User: The target is [Ribosomal protein bS18]-alanine N-acetyltransferase from Corynebacterium: MEQVLFAGDSPWTARMFHRELASPVSAYFGCDCDGMLVAYLGIGIRGPRNDPEFEILTIGCDPAYQRRGLARRLMGHAVHIAEKAHGPVYLEVRCDNDPAIALYRSFGFTIAGVRKNYYQPSGADAFTMVRPAV

The starting minibinder is: MKKPKWYLLLLDKNGELVKIPVDPEEVSAKEAKKAIKKVYKKMKKTPETKERMKNNLDIVDLLLQ

Modelled complex:
């Protein structure tokens, strides 16, 4: 469950993502079910086109649509893009988010470090995970 | 059974969400890029919008090719 993205409000609208979608160095993918946007993933790209690096900026899924493989399919798209470009993929995830960590491991991510007090105001720690270029 | 639809998400000149189909089984990279260019053709030509367009075109090339 992607707590940041679906905490307290409707899943999201164009206005909720206006600032994020306006970024010049990212791309966002979404999944519609029943005419509604129920899951999404943001991917950042850095570096020259012939040697890029990728970052999973965010991934979210409406709680009512979880456990249907939507997040896995979005991750599959992100990994496919990185594979075609031969670039690594980075992300941060709460250290206690075992389901998300398991998902990322299934795509070849491994824990590369810890960022203490990464999440504010809670002060929660994050793992940095990396999928090497293939 | 409800079939999920997959999109690239953009904002148009009015800040409204635009969904560009990117399902590999239904859309080619050429078709997706044409749709992306159509959205950006209507936008102000700034370094930021040019960079956003380039990123989205590159990402679609990687995804669908």
């Amino acid at each position: 469950m992607e707590q940041v993205l679906f905490a307290g409000d409707s899943p999201w609208t164009a206005r909720m993502f206006h600032r994020e979608l306006a970024s010049p160095v990212s791309a966002y993918f979404g999944c519609d079910c029943d005419g509604m946007l129920v899951a999404y993933l943001g991917i950042g790209i850095r570096g020259p086109r012939n040697d890029p690096e990728f970052e999973i900026l965010t991934i979210g899924c409406d709680p009512a649509y979880q456990r249907r493989g939507l997040a896995r399919r979005l991750m599959g798209h992100a990994v496919h893009i990185a594979e075609k470009a031969h670039g690594p993929v980075y992300l941060e995830v709460r250290c206690d988010n075992d389901p998300a960590i398991a998902l990322y491991r299934s795509f070849g991510f491994t824990i590369a470090g810890v960022r203490k007090n990464y999440y504010q105001p809670s002060g929660a720690d994050a793992f940095t995970m990396v999928r090497p270029a293939v | 059974m409800k079939k999920p639809k997959w999109y690239l998400l953009l904002l148009d000149k009015n800040g409204e969400l635009v969904k560009i189909p990117v399902d590999p089984e239904e859309v080619s990279a050429k078709e997706a890029k044409k749709a992306i260019k159509k959205v950006y053709k209507k936008m102000k030509k700034t370094p930021e919008t040019k960079e956003r367009m380039k990123n989205n075109l590159d990402i679609v090339d990687l995804l669908l090719q």

Advisor: All structures and binding outcomes here are predictions, with no measurements behind them.

User: What does K3D/Q65P do?

Advisor: It is computed to be neutral, so the starting design remains the template. Binder loop residues K3 and Q65 only graze target D32 and K84, respectively, and their replacements make no steady contact. There seems to be little to lose here.

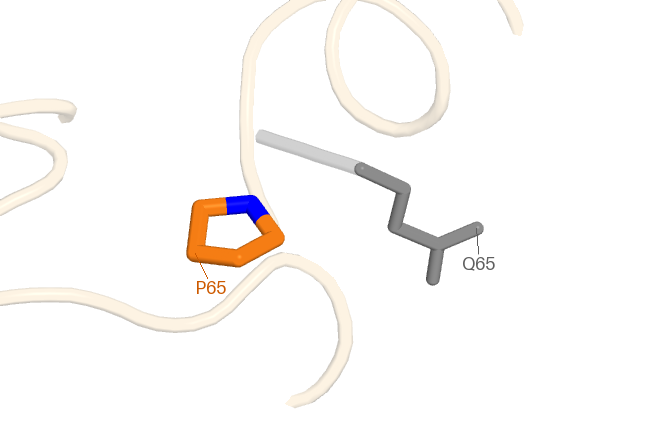
Q65P, with no target residue near enough to draw; close-ups show old side chains in gray, new ones in orange and target residues in blue. Only one of the repeated predictions is pictured each time, with dashes for its possible hydrogen bonds; the discussion ignores those that don't recur across predictions.

User: How about N56H/D61S, in the binder's second helix?

Advisor: This candidate is computed to be favorable and becomes the template. N56 merely brushes target S26 and A27, whereas the histidine ring rests against A27. Position 61 has no steady contact either way. Closer packing, including binder N55 against target I45, may explain the gain, though neither mutation is isolated.

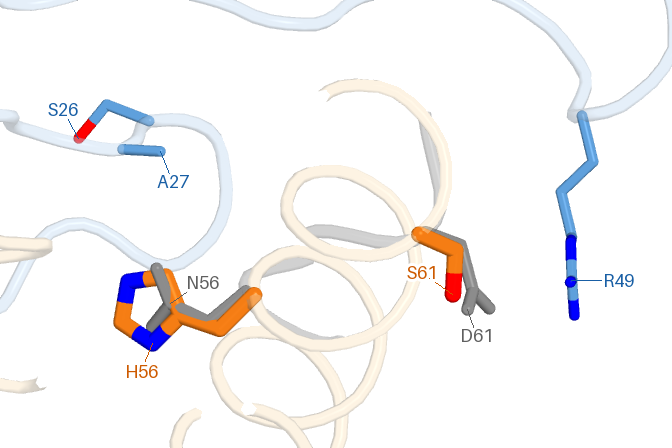
N56H/D61S with target S26, A27 and R49.

User: And W6M/L11G/R52F?

Advisor: The computed effect is neutral, and the template stays. In the binder's first strand, M6 keeps target C31 and L74 but trades L70 and R73 for H77. G11 exchanges packing against target H18 and L21 for a backbone hydrogen bond with L21. In the second helix, F52 loses target S23 and the hydrogen bond to A22. New contacts, including a salt bridge from binder D23 to target R73, may compensate.

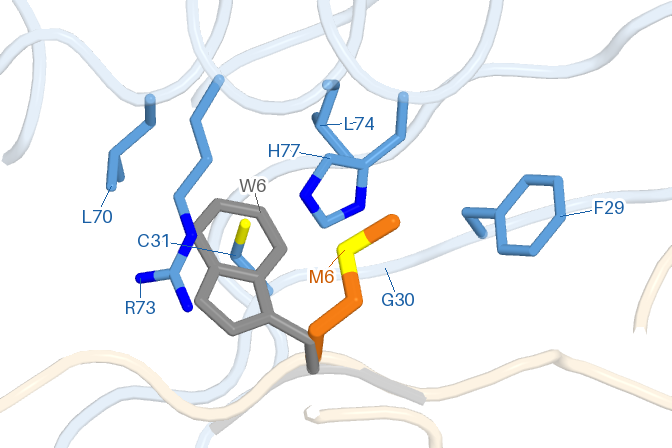
W6M with target C31, L70, R73, L74 and H77.

User: What happens with G15S/D58I/L62E?

Advisor: It is computed to be unfavorable and is dropped. S15 loses a backbone hydrogen bond to target H18, and uncharged I58 cannot keep the salt bridge to target R49. E62 retains target K84 but leaves I81 and A85, nonpolar residues that probably suit a carboxylate poorly. Any of these losses could contribute.

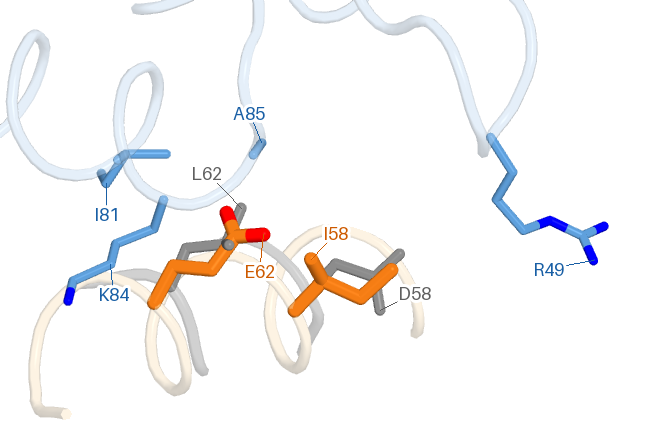
D58I/L62E with target R49, I81, K84 and A85.

User: What about L8H/L9I, in the first strand?

Advisor: Predicted binding is essentially unchanged, so the template stands. H8 keeps target F29 and adds A27 and a hydrogen bond to the Y28 backbone. I9, still hydrophobic, preserves leucine's contacts and reaches target L21. Lost packing elsewhere, against target A22, P24 and C31, may cancel these gains.

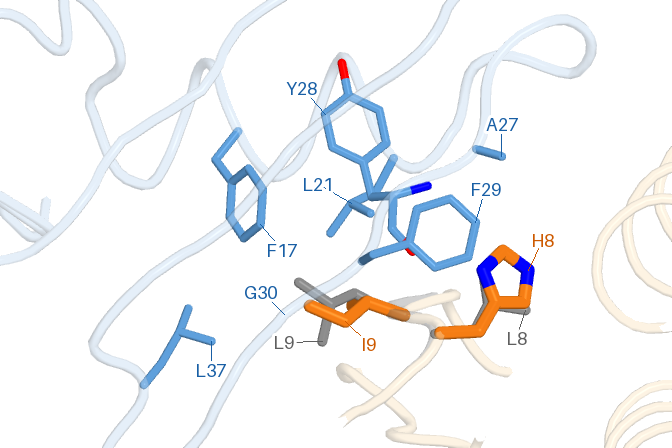
L8H/L9I with target L21, A27, Y28, F29 and L37.

User: How does K30E/M53E fare?

Advisor: The pair is computed to be favorable and is carried forward. These positions, in the binder's first and second helices, have no steady target contact before or after. The binder becomes more negative, but the contacts do not explain the gain.

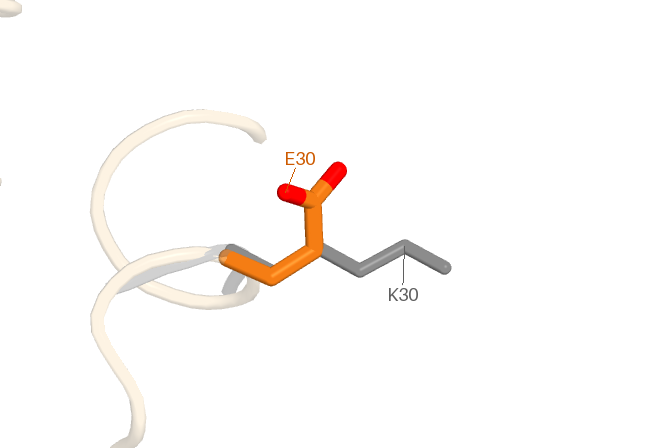
K30E, with no target residue near enough to draw.

User: And W6Y/Y7L?

Advisor: This comes out neutral in the predictions and is not adopted. The smaller ring of Y6 loses target L70 but keeps C31, R73, L74 and H77. L7 preserves the backbone hydrogen bond to target G30 and the packing against D32, suggesting that position 7 needs no ring.

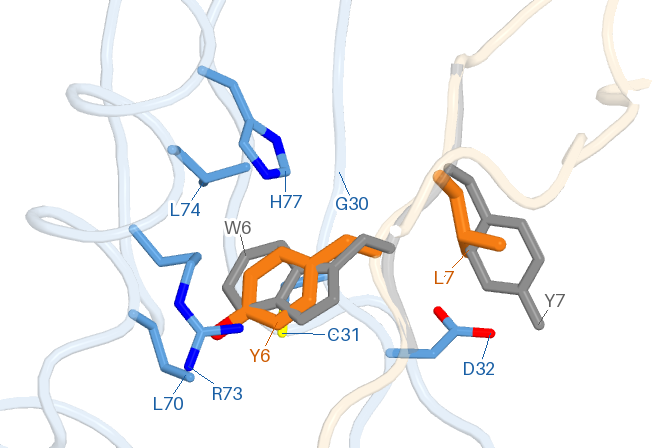
W6Y/Y7L with target G30, C31, D32, L70, R73, L74 and H77.

User: What follows from P4A/K19E/E48L?

Advisor: The computed result is unfavorable, leaving the template as it is. A4 only skims target C31, C33 and L70, where the loop proline nestles. In the second strand, K19E replaces a salt bridge to target D32 with probable repulsion. L48 gains packing against target P24, apparently too little to compensate.

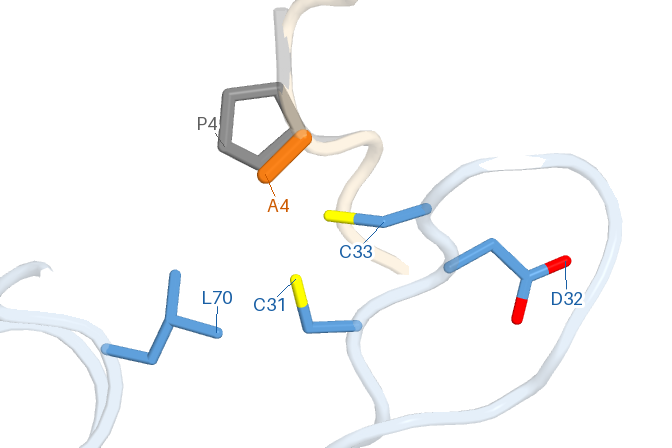
P4A with target C31, D32, C33 and L70.

User: What about K2V/R52L?

Advisor: It is computed to be unfavorable and is set aside. Position 2 grazes target D34 either way. L52 still lies against target A22 and P24 but loses S23 and cannot hydrogen-bond to the A22 backbone. That may matter, although the neutral candidate containing R52F loses the same contacts.

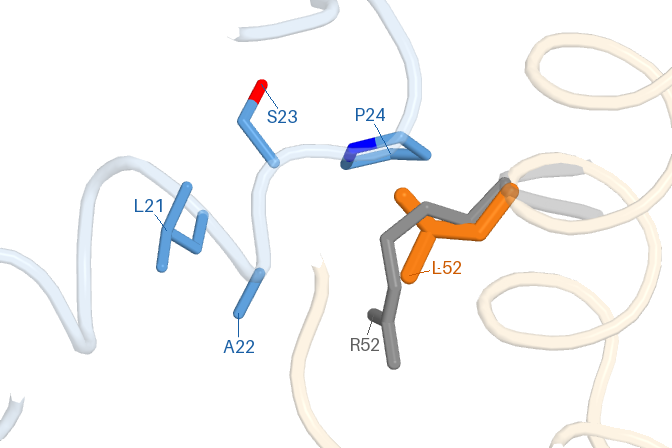
R52L with target L21, A22, S23 and P24.

User: And K2N/K54Q/L63P?

Advisor: This candidate is computed to be strongly unfavorable and is discarded. It cannot be placed reliably on the target, so its contacts are unknown. In the template, L63 sits against target F29, H77 and I81, and its backbone bonds to H80. Proline could disrupt both that packing and the helix, but the other mutations cannot be excluded.

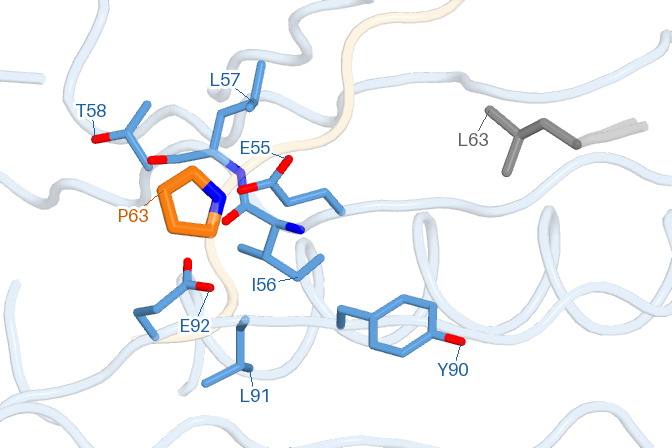
L63P overlaid on the template's pose, with target E55 to T58 and Y90 to E92.

User: What does L9R/E48M/D58S give?

Advisor: An unfavorable computed outcome, so the template holds. R9 keeps its backbone bond to target Y28 and contact with L37, but no longer packs against Y28, F29 and G30, a patch that probably prefers a nonpolar side chain. S58 forfeits the salt bridge to target R49, while M48 adds contact with target P24.

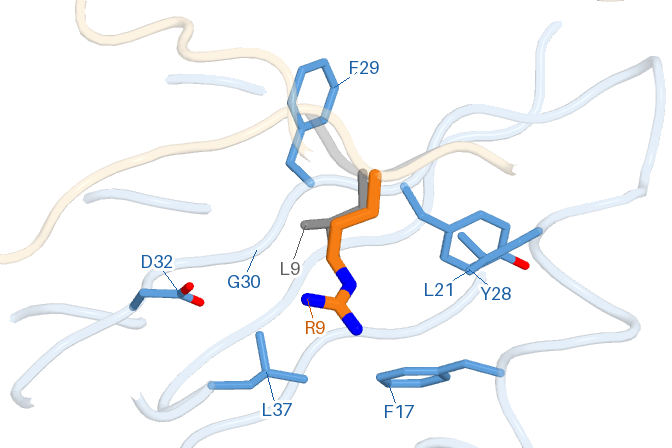
L9R with target Y28, F29, G30 and L37.

User: How about G15A/L63I?

Advisor: The pair is computed to be strongly unfavorable and is not kept. A15 retains the backbone bond to target H18. I63 holds only target I81, losing F29, H77 and the bond to H80, and binder L62 also loses target I81. Isoleucine branches nearer the backbone than leucine and may fit this helical site poorly, though G15A could contribute.

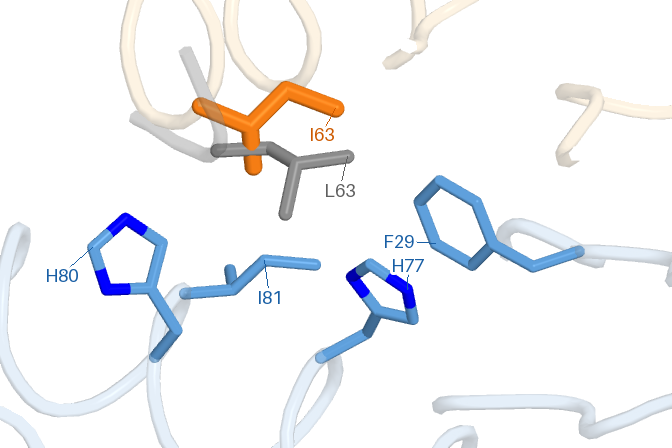
L63I with target F29, H77, H80 and I81.

User: And K5F/K54R?

Advisor: These mutations are computed to be unfavorable and are left behind. F5 keeps the backbone bond to target D32, and R54, like lysine, puts a positive charge against target R49. Binder P4 loses target C33, but the contacts offer no clear explanation.

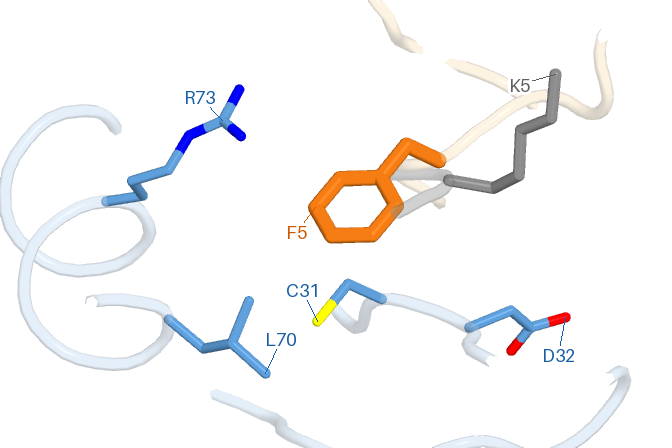
K5F with target C31, D32, L70 and R73.

User: What happens with K19A/R52K?

Advisor: The prediction is unfavorable, and the template remains. A19 has neither the reach nor the charge to pair with target D32. K52 loses target S23 but hydrogen-bonds to the backbones of L21 and A22, so the missing salt bridge is the likelier cause.

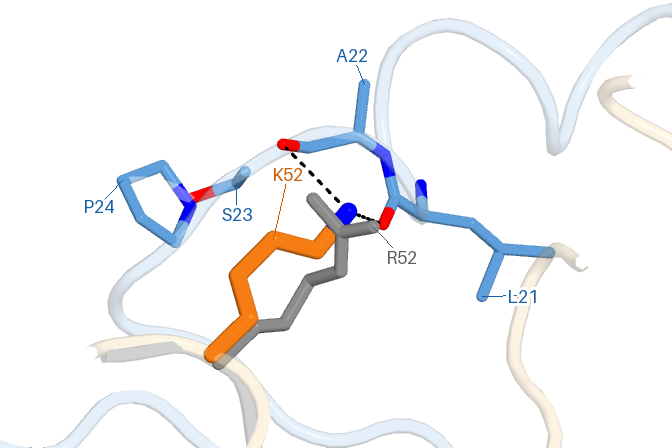
R52K with target L21, A22, S23 and P24.

User: What about L17A/K54L?

Advisor: It is computed to be unfavorable and goes no further. In the second strand, A17 gives up a faint touch on target L21. L54 removes the like charge beside target R49 but also the packing against it, which may outweigh any relief.

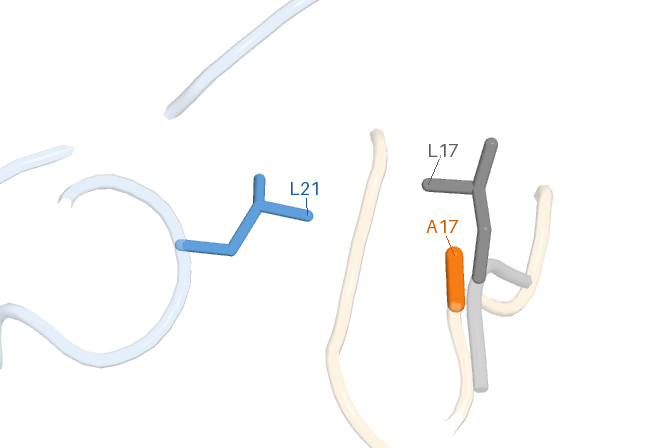
L17A with target L21.

User: And L17E/L62I?

Advisor: Computed to be strongly unfavorable, this candidate leaves the template in place. E17 brings a charge near target F17, H18 and L21 with only glancing contact. I62 keeps target I81 and K84 but loses A85, while binder I59 loses target A27 and binder L63 its bond to target H80. The helix may sit less well, although the mutations are not separated.

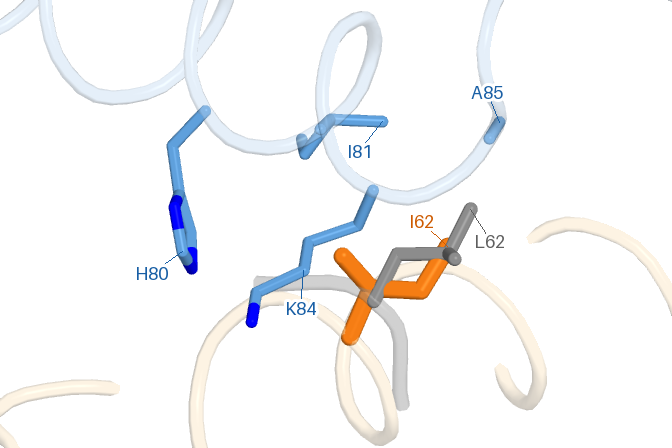
L62I with target H80, I81, K84 and A85.

User: How does K2S/K54Q/L62K fare?

Advisor: It is computed to be favorable and becomes the template. Where K2 hardly reaches target D34, S2 hydrogen-bonds to its side chain and backbone. Q54 stays against target R49 without the like charge. K62 keeps target I81, K84 and A85, presumably through its long hydrocarbon stem. No single mutation can take the credit.

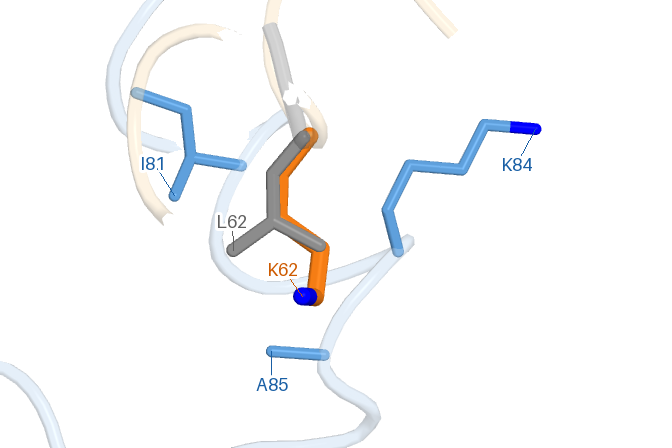
L62K with target I81, K84 and A85.

User: Which design is best overall, and what does this target want?

Advisor: The best carries K2S/K30E/M53E/K54Q/N56H/D61S/L62K and is computed to be far more favorable than the start, with a confidently modelled interface: MSKPKWYLLLLDKNGELVKIPVDPEEVSAEEAKKAIKKVYKKMKKTPETKEREQNHLDIVSKLLQ

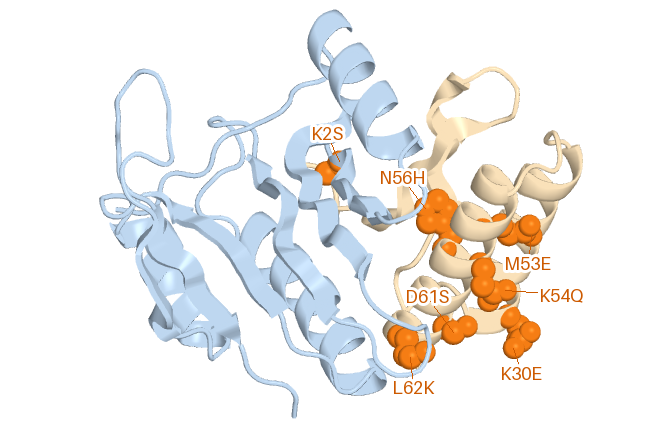
The final complex, with the target pale blue, the binder pale orange and side chains that differ from the start as orange spheres.

The predictions favor a binder strand whose positions 5, 7 and 9 pair with the backbone of target D32, G30 and Y28. It suits a large, mostly nonpolar side chain at 6 and leucine or isoleucine at 9. Alongside it, a helix sets I59 and L63 against target F29 and I81, H56 against target A27, and leucine or lysine at 62 within reach of target A85.

Around this core, they favor salt bridges from binder K19 to target D32 and binder D58 to target R49, a small hydrogen-bonding residue at 2, arginine at 52 and neutral glutamine at 54. They disfavor candidates that break those bridges or place arginine at 9, glutamate or isoleucine at 62, or proline or isoleucine at 63. Because the mutations come in groups, each preference remains an inference.